Minibinder mutations against cytidine deaminase

The target is cytidine deaminase from Bacteroidota.

Target sequence: MDIRKHSFEYHSYPDSAALPTADLRLLEEAREVTAQAYAPYSNFYVGAAILLANGIVVRGTNQENASFPAGICAERVALSTAASLYPGVPILTIAVSYHNPKGSNDAPISPCGICRQTLSEYEGRQQQAIRIIMGGQTGKVFVIPTIRHLLPLGFTAEDMQ

Starting binder sequence: GIPAAQRELDRISAELSVLMKKAGNPDEEMFRKARELQPRVERLRRQVARIERAAGPEDKIAVAELKFLVSEYQRHIARLLAQ

In silico complex, binder last:
């Protein structure tokens, strides 16, 4: 038996005011857009904002469905929209936030497994890391240099060869 | 170049932050200072456009961030002046 370890570093900020300015403004875009989410079943309104290499920001919100598998998370909406509207333009940073009217809003939220795999695909397509900013409406903010830190031993196109 | 644009952006950011705190109870000083910021942000936008045309690959992230922030501050100033 051989035990292997995977470890990674990420930045933890005590609140969003401590972020570099561009990261703060992008997180604020994600916070703001949560008001446009469609989340009648969970009441968990998620917003995402993507900074592209051309300086444009693309936003997304979760769109729930009575048939839960038909729902789409905010990150996938934003990523798919960015790729559709600006093909070939690298994605630099994605900020993810939420508004929970019935509970806590003061901790980072991680992408779900489908969104982690989706981000991994876009990193591979563009051959460039996508920085991930995670925060609620208040409280701590995590900044992760690449989705690969959140998807160790993840499935990639290389695995299909 | 990029450091000079970043320094001017930081100065504008600090001034705009003060004005945005006054937005709930605006006065003539807030409007006057907001109007003074408009040409400075426009000059910065033109400077960033020049930087972008000359930028190499290693500068692409910084340029994208500068473009985003200039656009953001133009939008915020416009909202202050529309009150």
């Amino acid at each position: 038996m051989d035990i292997r370890k995977h470890s990674f570093e990420y930045h933890s900020y005590p609140d969003s005011a401590a972020l570099p300015t561009a990261d703060l403004r992008l997180l604020e875009e994600a916070r703001e857009v949560t008001a446009q989410a469609y989340a009648p079943y969970s009441n968990f309104y998620v917003g995402a904002a993507i900074l592209l290499a051309n300086g444009i920001v693309v936003r997304g919100t979760n769109q729930e469905n009575a048939s839960f598998p038909a729902g789409i998370c905010a990150e996938r909406v934003a990523l798919s929209t960015a790729a559709s509207l600006y093909p070939g333009v690298p994605i630099l940073t994605i900020a993810v936030s939420y508004h929970n009217p019935k509970g806590s809003n003061d901790a980072p939220i991680s992408p779900c497994g489908i969104c982690r795999q989706t981000l991994s695909e876009y990193e591979g397509r563009q051959q460039q890391a996508i920085r991930i900013i995670m925060g609620g409406q208040t409280g701590k903010v995590f900044v992760i240099p690449t989705i690969r830190h959140l998807l160790p031993l993840g499935f990639t196109a290389e695995d299909m060869q | 170049g990029i450091p000079a644009a970043q320094r001017e952006l930081d100065r504008i950011s600090a001034e705009l932050s003060v004005l945005m705190k006054k937005a709930g109870n605006p006065d003539e000083e807030m409007f006057r200072k907001a109007r003074e910021l408009q040409p400075r942000v426009e000059r910065l936008r033109r400077q960033v456009a020049r930087i972008e045309r000359a930028a190499g690959p290693e500068d692409k992230i910084a340029v994208a961030e500068l473009k985003f922030l200039v656009s953001e501050y133009q939008r915020h100033i416009a909202r202050l002046l529309a009150q």

Every structure and every effect on binding described here is a computed prediction, not a measurement.

1. Problem: What does L69F, in the binder's third helix, do to the starting sequence? Solution: Predicted affinity is far lower, and the mutation is dropped. Binder Leu69 rests against target Thr21, Ala22 and Arg25, whereas the Phe69 design cannot be placed reliably on the target. A rigid ring may be too bulky for a spot that suits leucine.

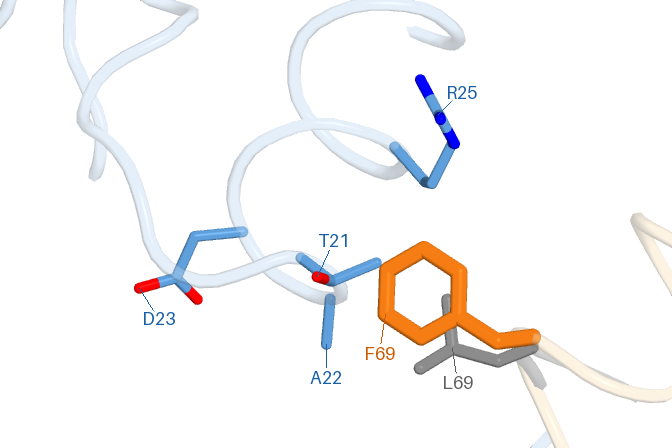
L69F overlaid on the parent's pose, with the old side chain gray, the new one orange, and target Thr21, Ala22, Asp23 and Arg25 blue. Dashes in these pictures mark polar contacts in a single prediction; only those that persist from model to model count as bonds in the text.

2. Problem: F68Q puts an amide in place of a ring on the same helix. How does it fare? Solution: It is computed to be strongly unfavorable. Binder Phe68, which stays, lies against target Ala22, Arg25, Leu26, Leu51 and Val57. Glutamine yields no dependable complex, probably because it covers this largely hydrophobic patch poorly.

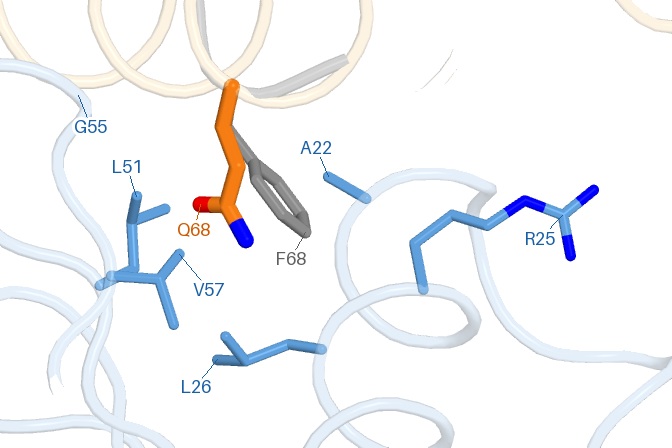
F68Q overlaid on the parent's pose, near target Ala22, Arg25, Leu26, Leu51 and Val57.

3. Problem: What follows when E72N removes a negative charge from helix 3? Solution: Predicted affinity is much lower, so the parent sequence stands. Binder Glu72 leans on target Arg25 but lies near the like charge of target Glu29. With asparagine, the binding mode becomes uncertain. Any relief from repulsion may be outweighed by a shorter, neutral side chain engaging Arg25 less well.

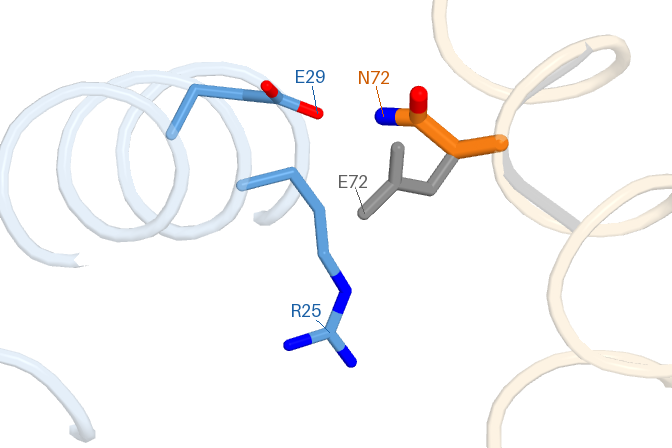
E72N overlaid on the parent's pose, beside target Arg25 and Glu29.

4. Problem: Is A64M, which lengthens a side chain on helix 3, favorable? Solution: It is computed to be highly unfavorable and is discarded. Binder Ala64 sits against target Ala53, and the methionine design has no trustworthy placement. This close approach plausibly leaves room for little more than a methyl group.

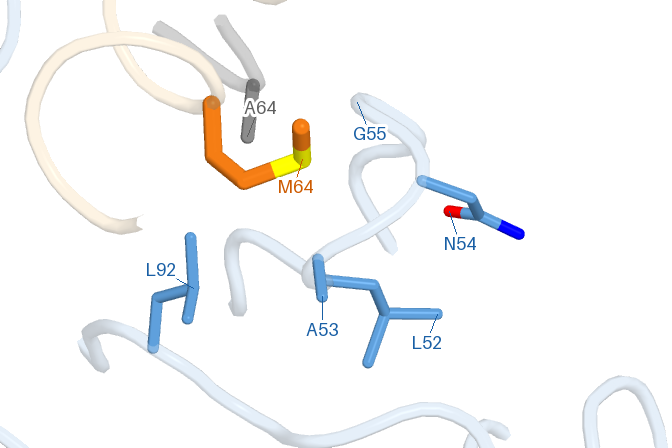
A64M with target Leu52, Ala53, Asn54, Gly55 and Leu92.

5. Problem: Y73F removes a hydroxyl from helix 3. What is the effect? Solution: The design has far lower predicted affinity, and tyrosine stays. Binder Tyr73 only grazes target Thr21 and Arg25, yet with phenylalanine no reliable complex emerges. These light contacts do not explain the loss.

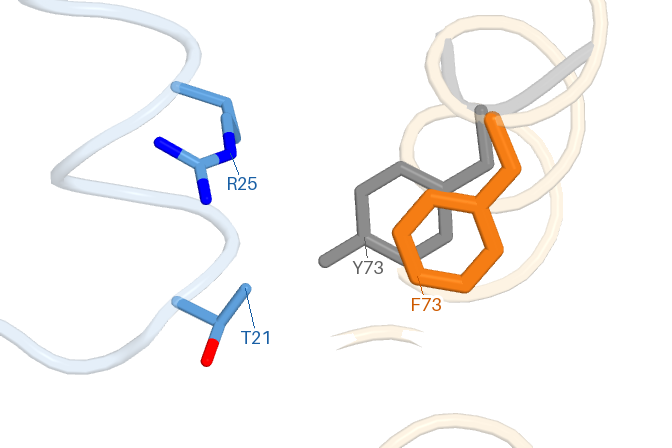
Y73F overlaid on the parent's pose, near target Thr21 and Arg25.

6. Problem: How does K67A, also on helix 3, compare with the parent sequence? Solution: Predicted affinity is lower, so lysine is retained. Binder Lys67 donates a hydrogen bond to the backbone of target Asn54, in a loop. Alanine merely brushes target Gly55, and the missing bond is the likely cost.

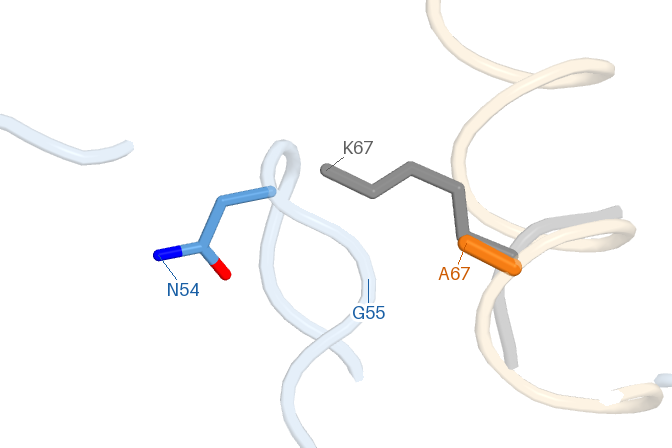
K67A beside target Asn54 and Gly55.

7. Problem: I61W places a large aromatic group on helix 3. What happens? Solution: The mutation is computed to be very unfavorable and is not kept. Binder Ile61 touches target Leu92, while the tryptophan design finds no convincing position. The broad, rigid indole may fit poorly against this loop.

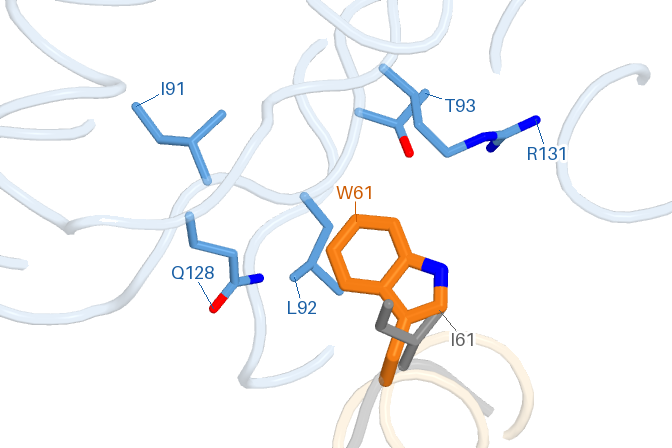
I61W overlaid on the parent's pose, near target Ile91, Leu92, Thr93, Gln128 and Arg131.

8. Problem: What comes of E72Y, which trades an acid for an aromatic ring on helix 3? Solution: Predicted affinity is far higher, and this design becomes the parent sequence. Binder Tyr72 keeps the contact with target Arg25, lies against target Glu29 and hydrogen-bonds to target Glu28. Elsewhere, binder Ser17 and the backbone of binder Ser13 gain hydrogen bonds to Arg25, and binder Phe68 reaches Glu29. The ring probably helps by adding packing surface while removing repulsion, since neutrality alone did not help in E72N.

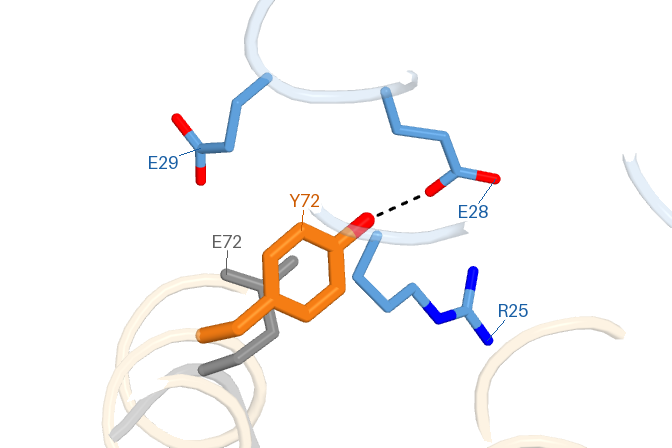
E72Y with target Arg25, Glu28 and Glu29.

9. Problem: F68Y adds a hydroxyl on helix 3 of the new parent sequence. How does it compare? Solution: It is computed to be unfavorable, and phenylalanine stays. Binder Tyr68 keeps most of the old packing, exchanging target Ala22 for Gly55, and hydrogen-bonds to target Glu29 and the backbones of target Arg25 and Leu26. However, binder Ser13 loses its backbone bond to Arg25. The new bonds may not repay the cost of burying a polar group in a hydrophobic patch.

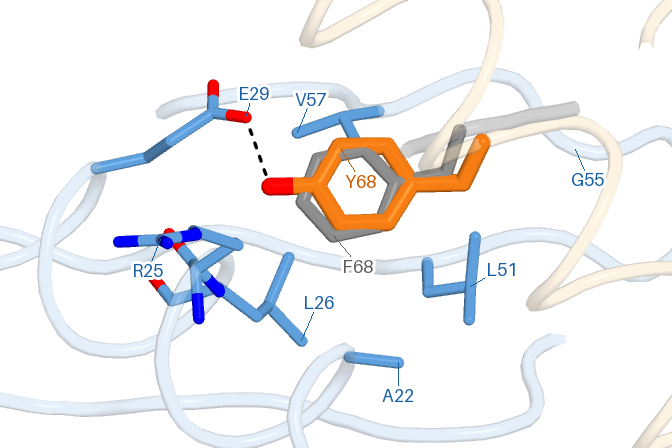
F68Y among target Ala22, Arg25, Leu26, Glu29, Leu51, Gly55 and Val57.

10. Problem: What does Y72F do by removing the hydroxyl from binder Tyr72? Solution: Predicted affinity is about the same, and the parent sequence keeps tyrosine. Phenylalanine loses the hydrogen bond to target Glu28 but still rests on target Arg25 and Glu29, and binder Tyr73 now settles against Arg25. This suggests that the ring matters more than the hydroxyl.

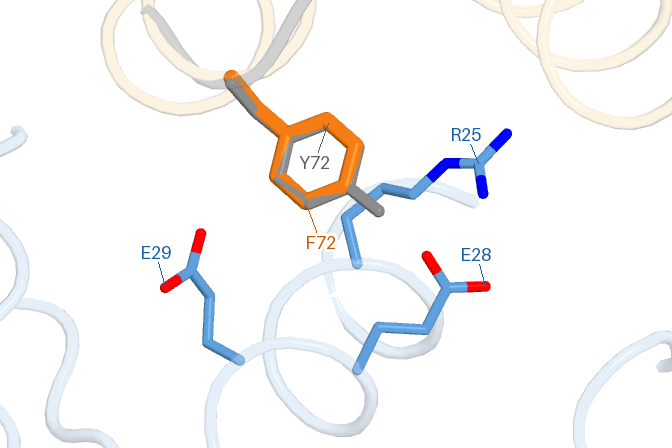
Y72F with target Arg25, Glu28 and Glu29.

11. Problem: S13D introduces an acid on helix 1. What is the result? Solution: The mutation is computed to be favorable and joins E72Y in the parent sequence. Binder Ser13 hydrogen-bonds to target Arg25, whereas Asp13 forms a salt bridge with it and also touches target Thr21. Pairing the arginine with an opposite charge is the likely benefit.

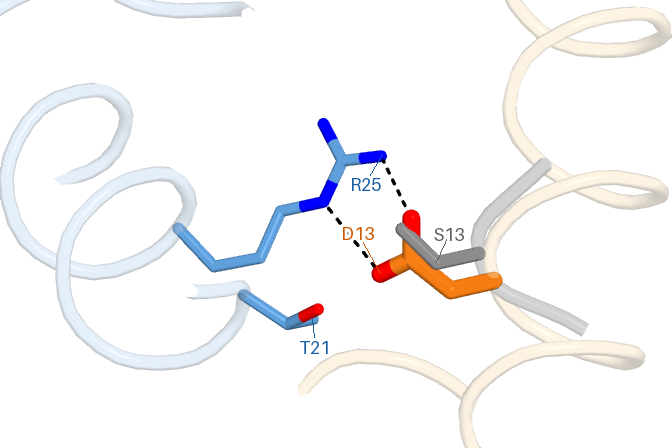
S13D beside target Thr21 and Arg25.

12. Problem: How does the design respond to a positive charge on helix 3, from I61R? Solution: There is little change in predicted affinity, so isoleucine stays. Binder Arg61 preserves the contact with target Leu92 and hydrogen-bonds to its backbone and to target Thr93. It also lies against target Arg131, whose like charge may cancel those gains. Its flexibility could explain why it is tolerated where tryptophan is not.

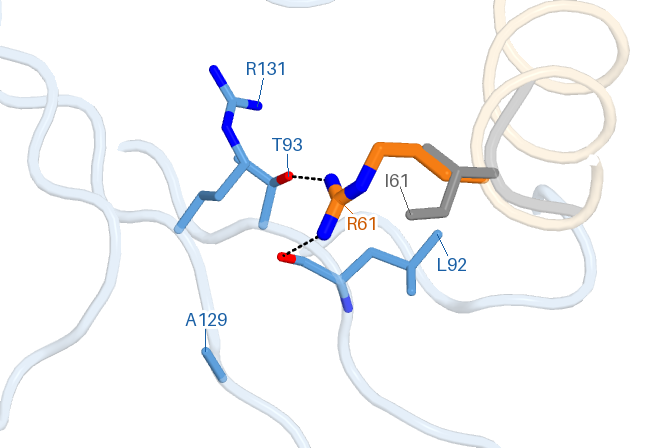
I61R with target Leu92, Thr93, Ala129 and Arg131.

13. Problem: K60T puts a short, neutral side chain on helix 3. Does it matter? Solution: It is computed to be roughly neutral and is not carried forward. Binder Lys60 has no lasting contact with the target, and threonine only skims target Ala53, so the position appears peripheral.

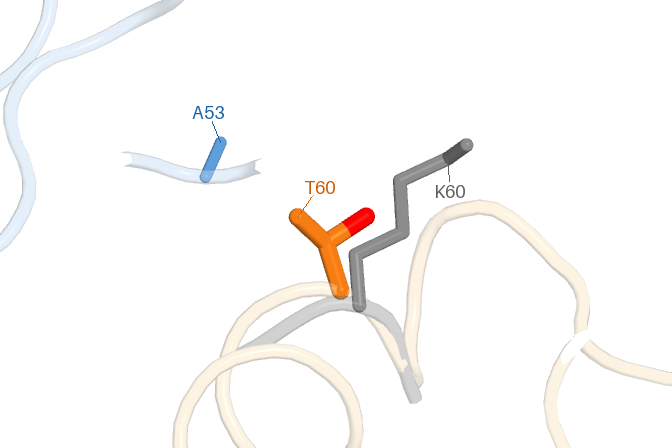
K60T near target Ala53.

14. Problem: What is the effect of F68H, which gives helix 3 a smaller, polar ring? Solution: Predicted affinity is lower, and the parent sequence is unchanged. Binder His68 still touches target Ala22, Arg25, Leu26, Leu51 and Val57 and adds a hydrogen bond to the Ala22 backbone, but loses target Glu29. Target Glu32 gains a salt bridge from binder Arg75 and a hydrogen bond from binder His76. As with tyrosine, extra polar bonds seem a poor substitute for a fully nonpolar ring.

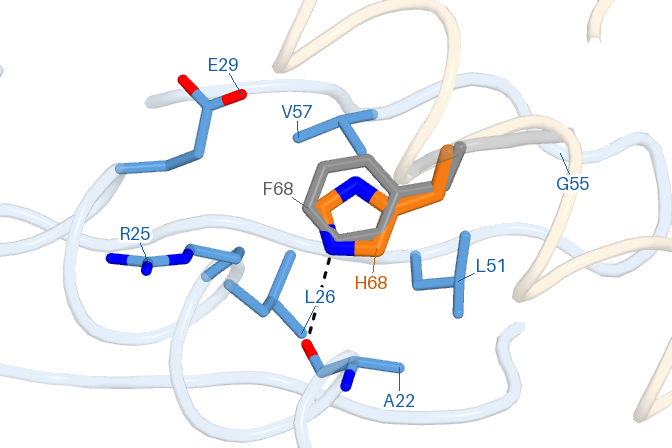
F68H among target Ala22, Arg25, Leu26, Glu29, Leu51 and Val57.

15. Problem: R75E reverses a charge on helix 3. What follows? Solution: Predicted affinity is essentially unchanged, and arginine is kept. Binder Arg75 forms a salt bridge with target Glu29, while glutamate makes no persistent contact. That bridge apparently contributes little.

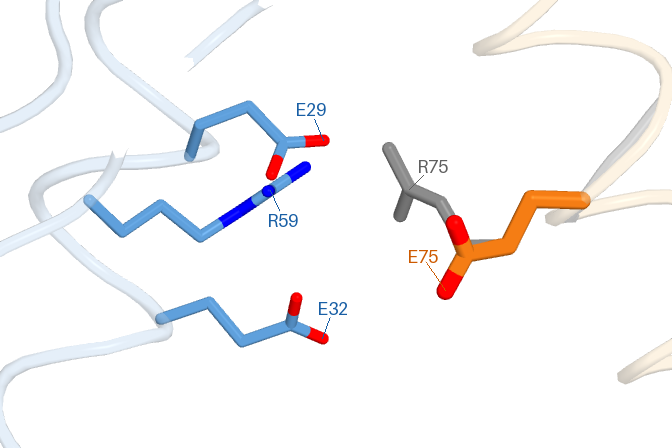
R75E with target Glu29, Glu32 and Arg59.

The best design carries E72Y and S13D, and its predicted affinity is far higher than that of the start.

Final binder sequence: GIPAAQRELDRIDAELSVLMKKAGNPDEEMFRKARELQPRVERLRRQVARIERAAGPEDKIAVAELKFLVSYYQRHIARLLAQ

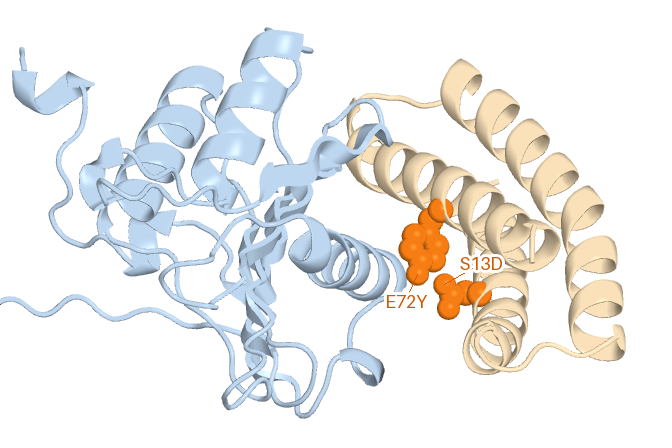
The whole final complex, with the target pale blue, the binder pale orange, and the side chains from S13D and E72Y as orange spheres.

The predictions favor a binder whose third helix carries the interface. Binder position 68 is best served by phenylalanine, covering the patch around target Leu26, Leu51 and Val57. Position 72 favors an aromatic ring, tyrosine or phenylalanine, against target Arg25, and an aspartate at position 13 on helix 1 pairs with that same arginine. The predictions also favor keeping binder Leu69, the small Ala64, Lys67 with its bond to the target backbone, and Tyr73, whose role is unexplained.

They disfavor polar groups at binder position 68, asparagine or glutamate at 72, and added bulk in the form of tryptophan at 61, methionine at 64 or phenylalanine at 69. Positions 60 and 75 tolerate the mutations tried, and 61 accepts arginine. Additional hydrogen bonds do not by themselves ensure higher predicted affinity on this surface.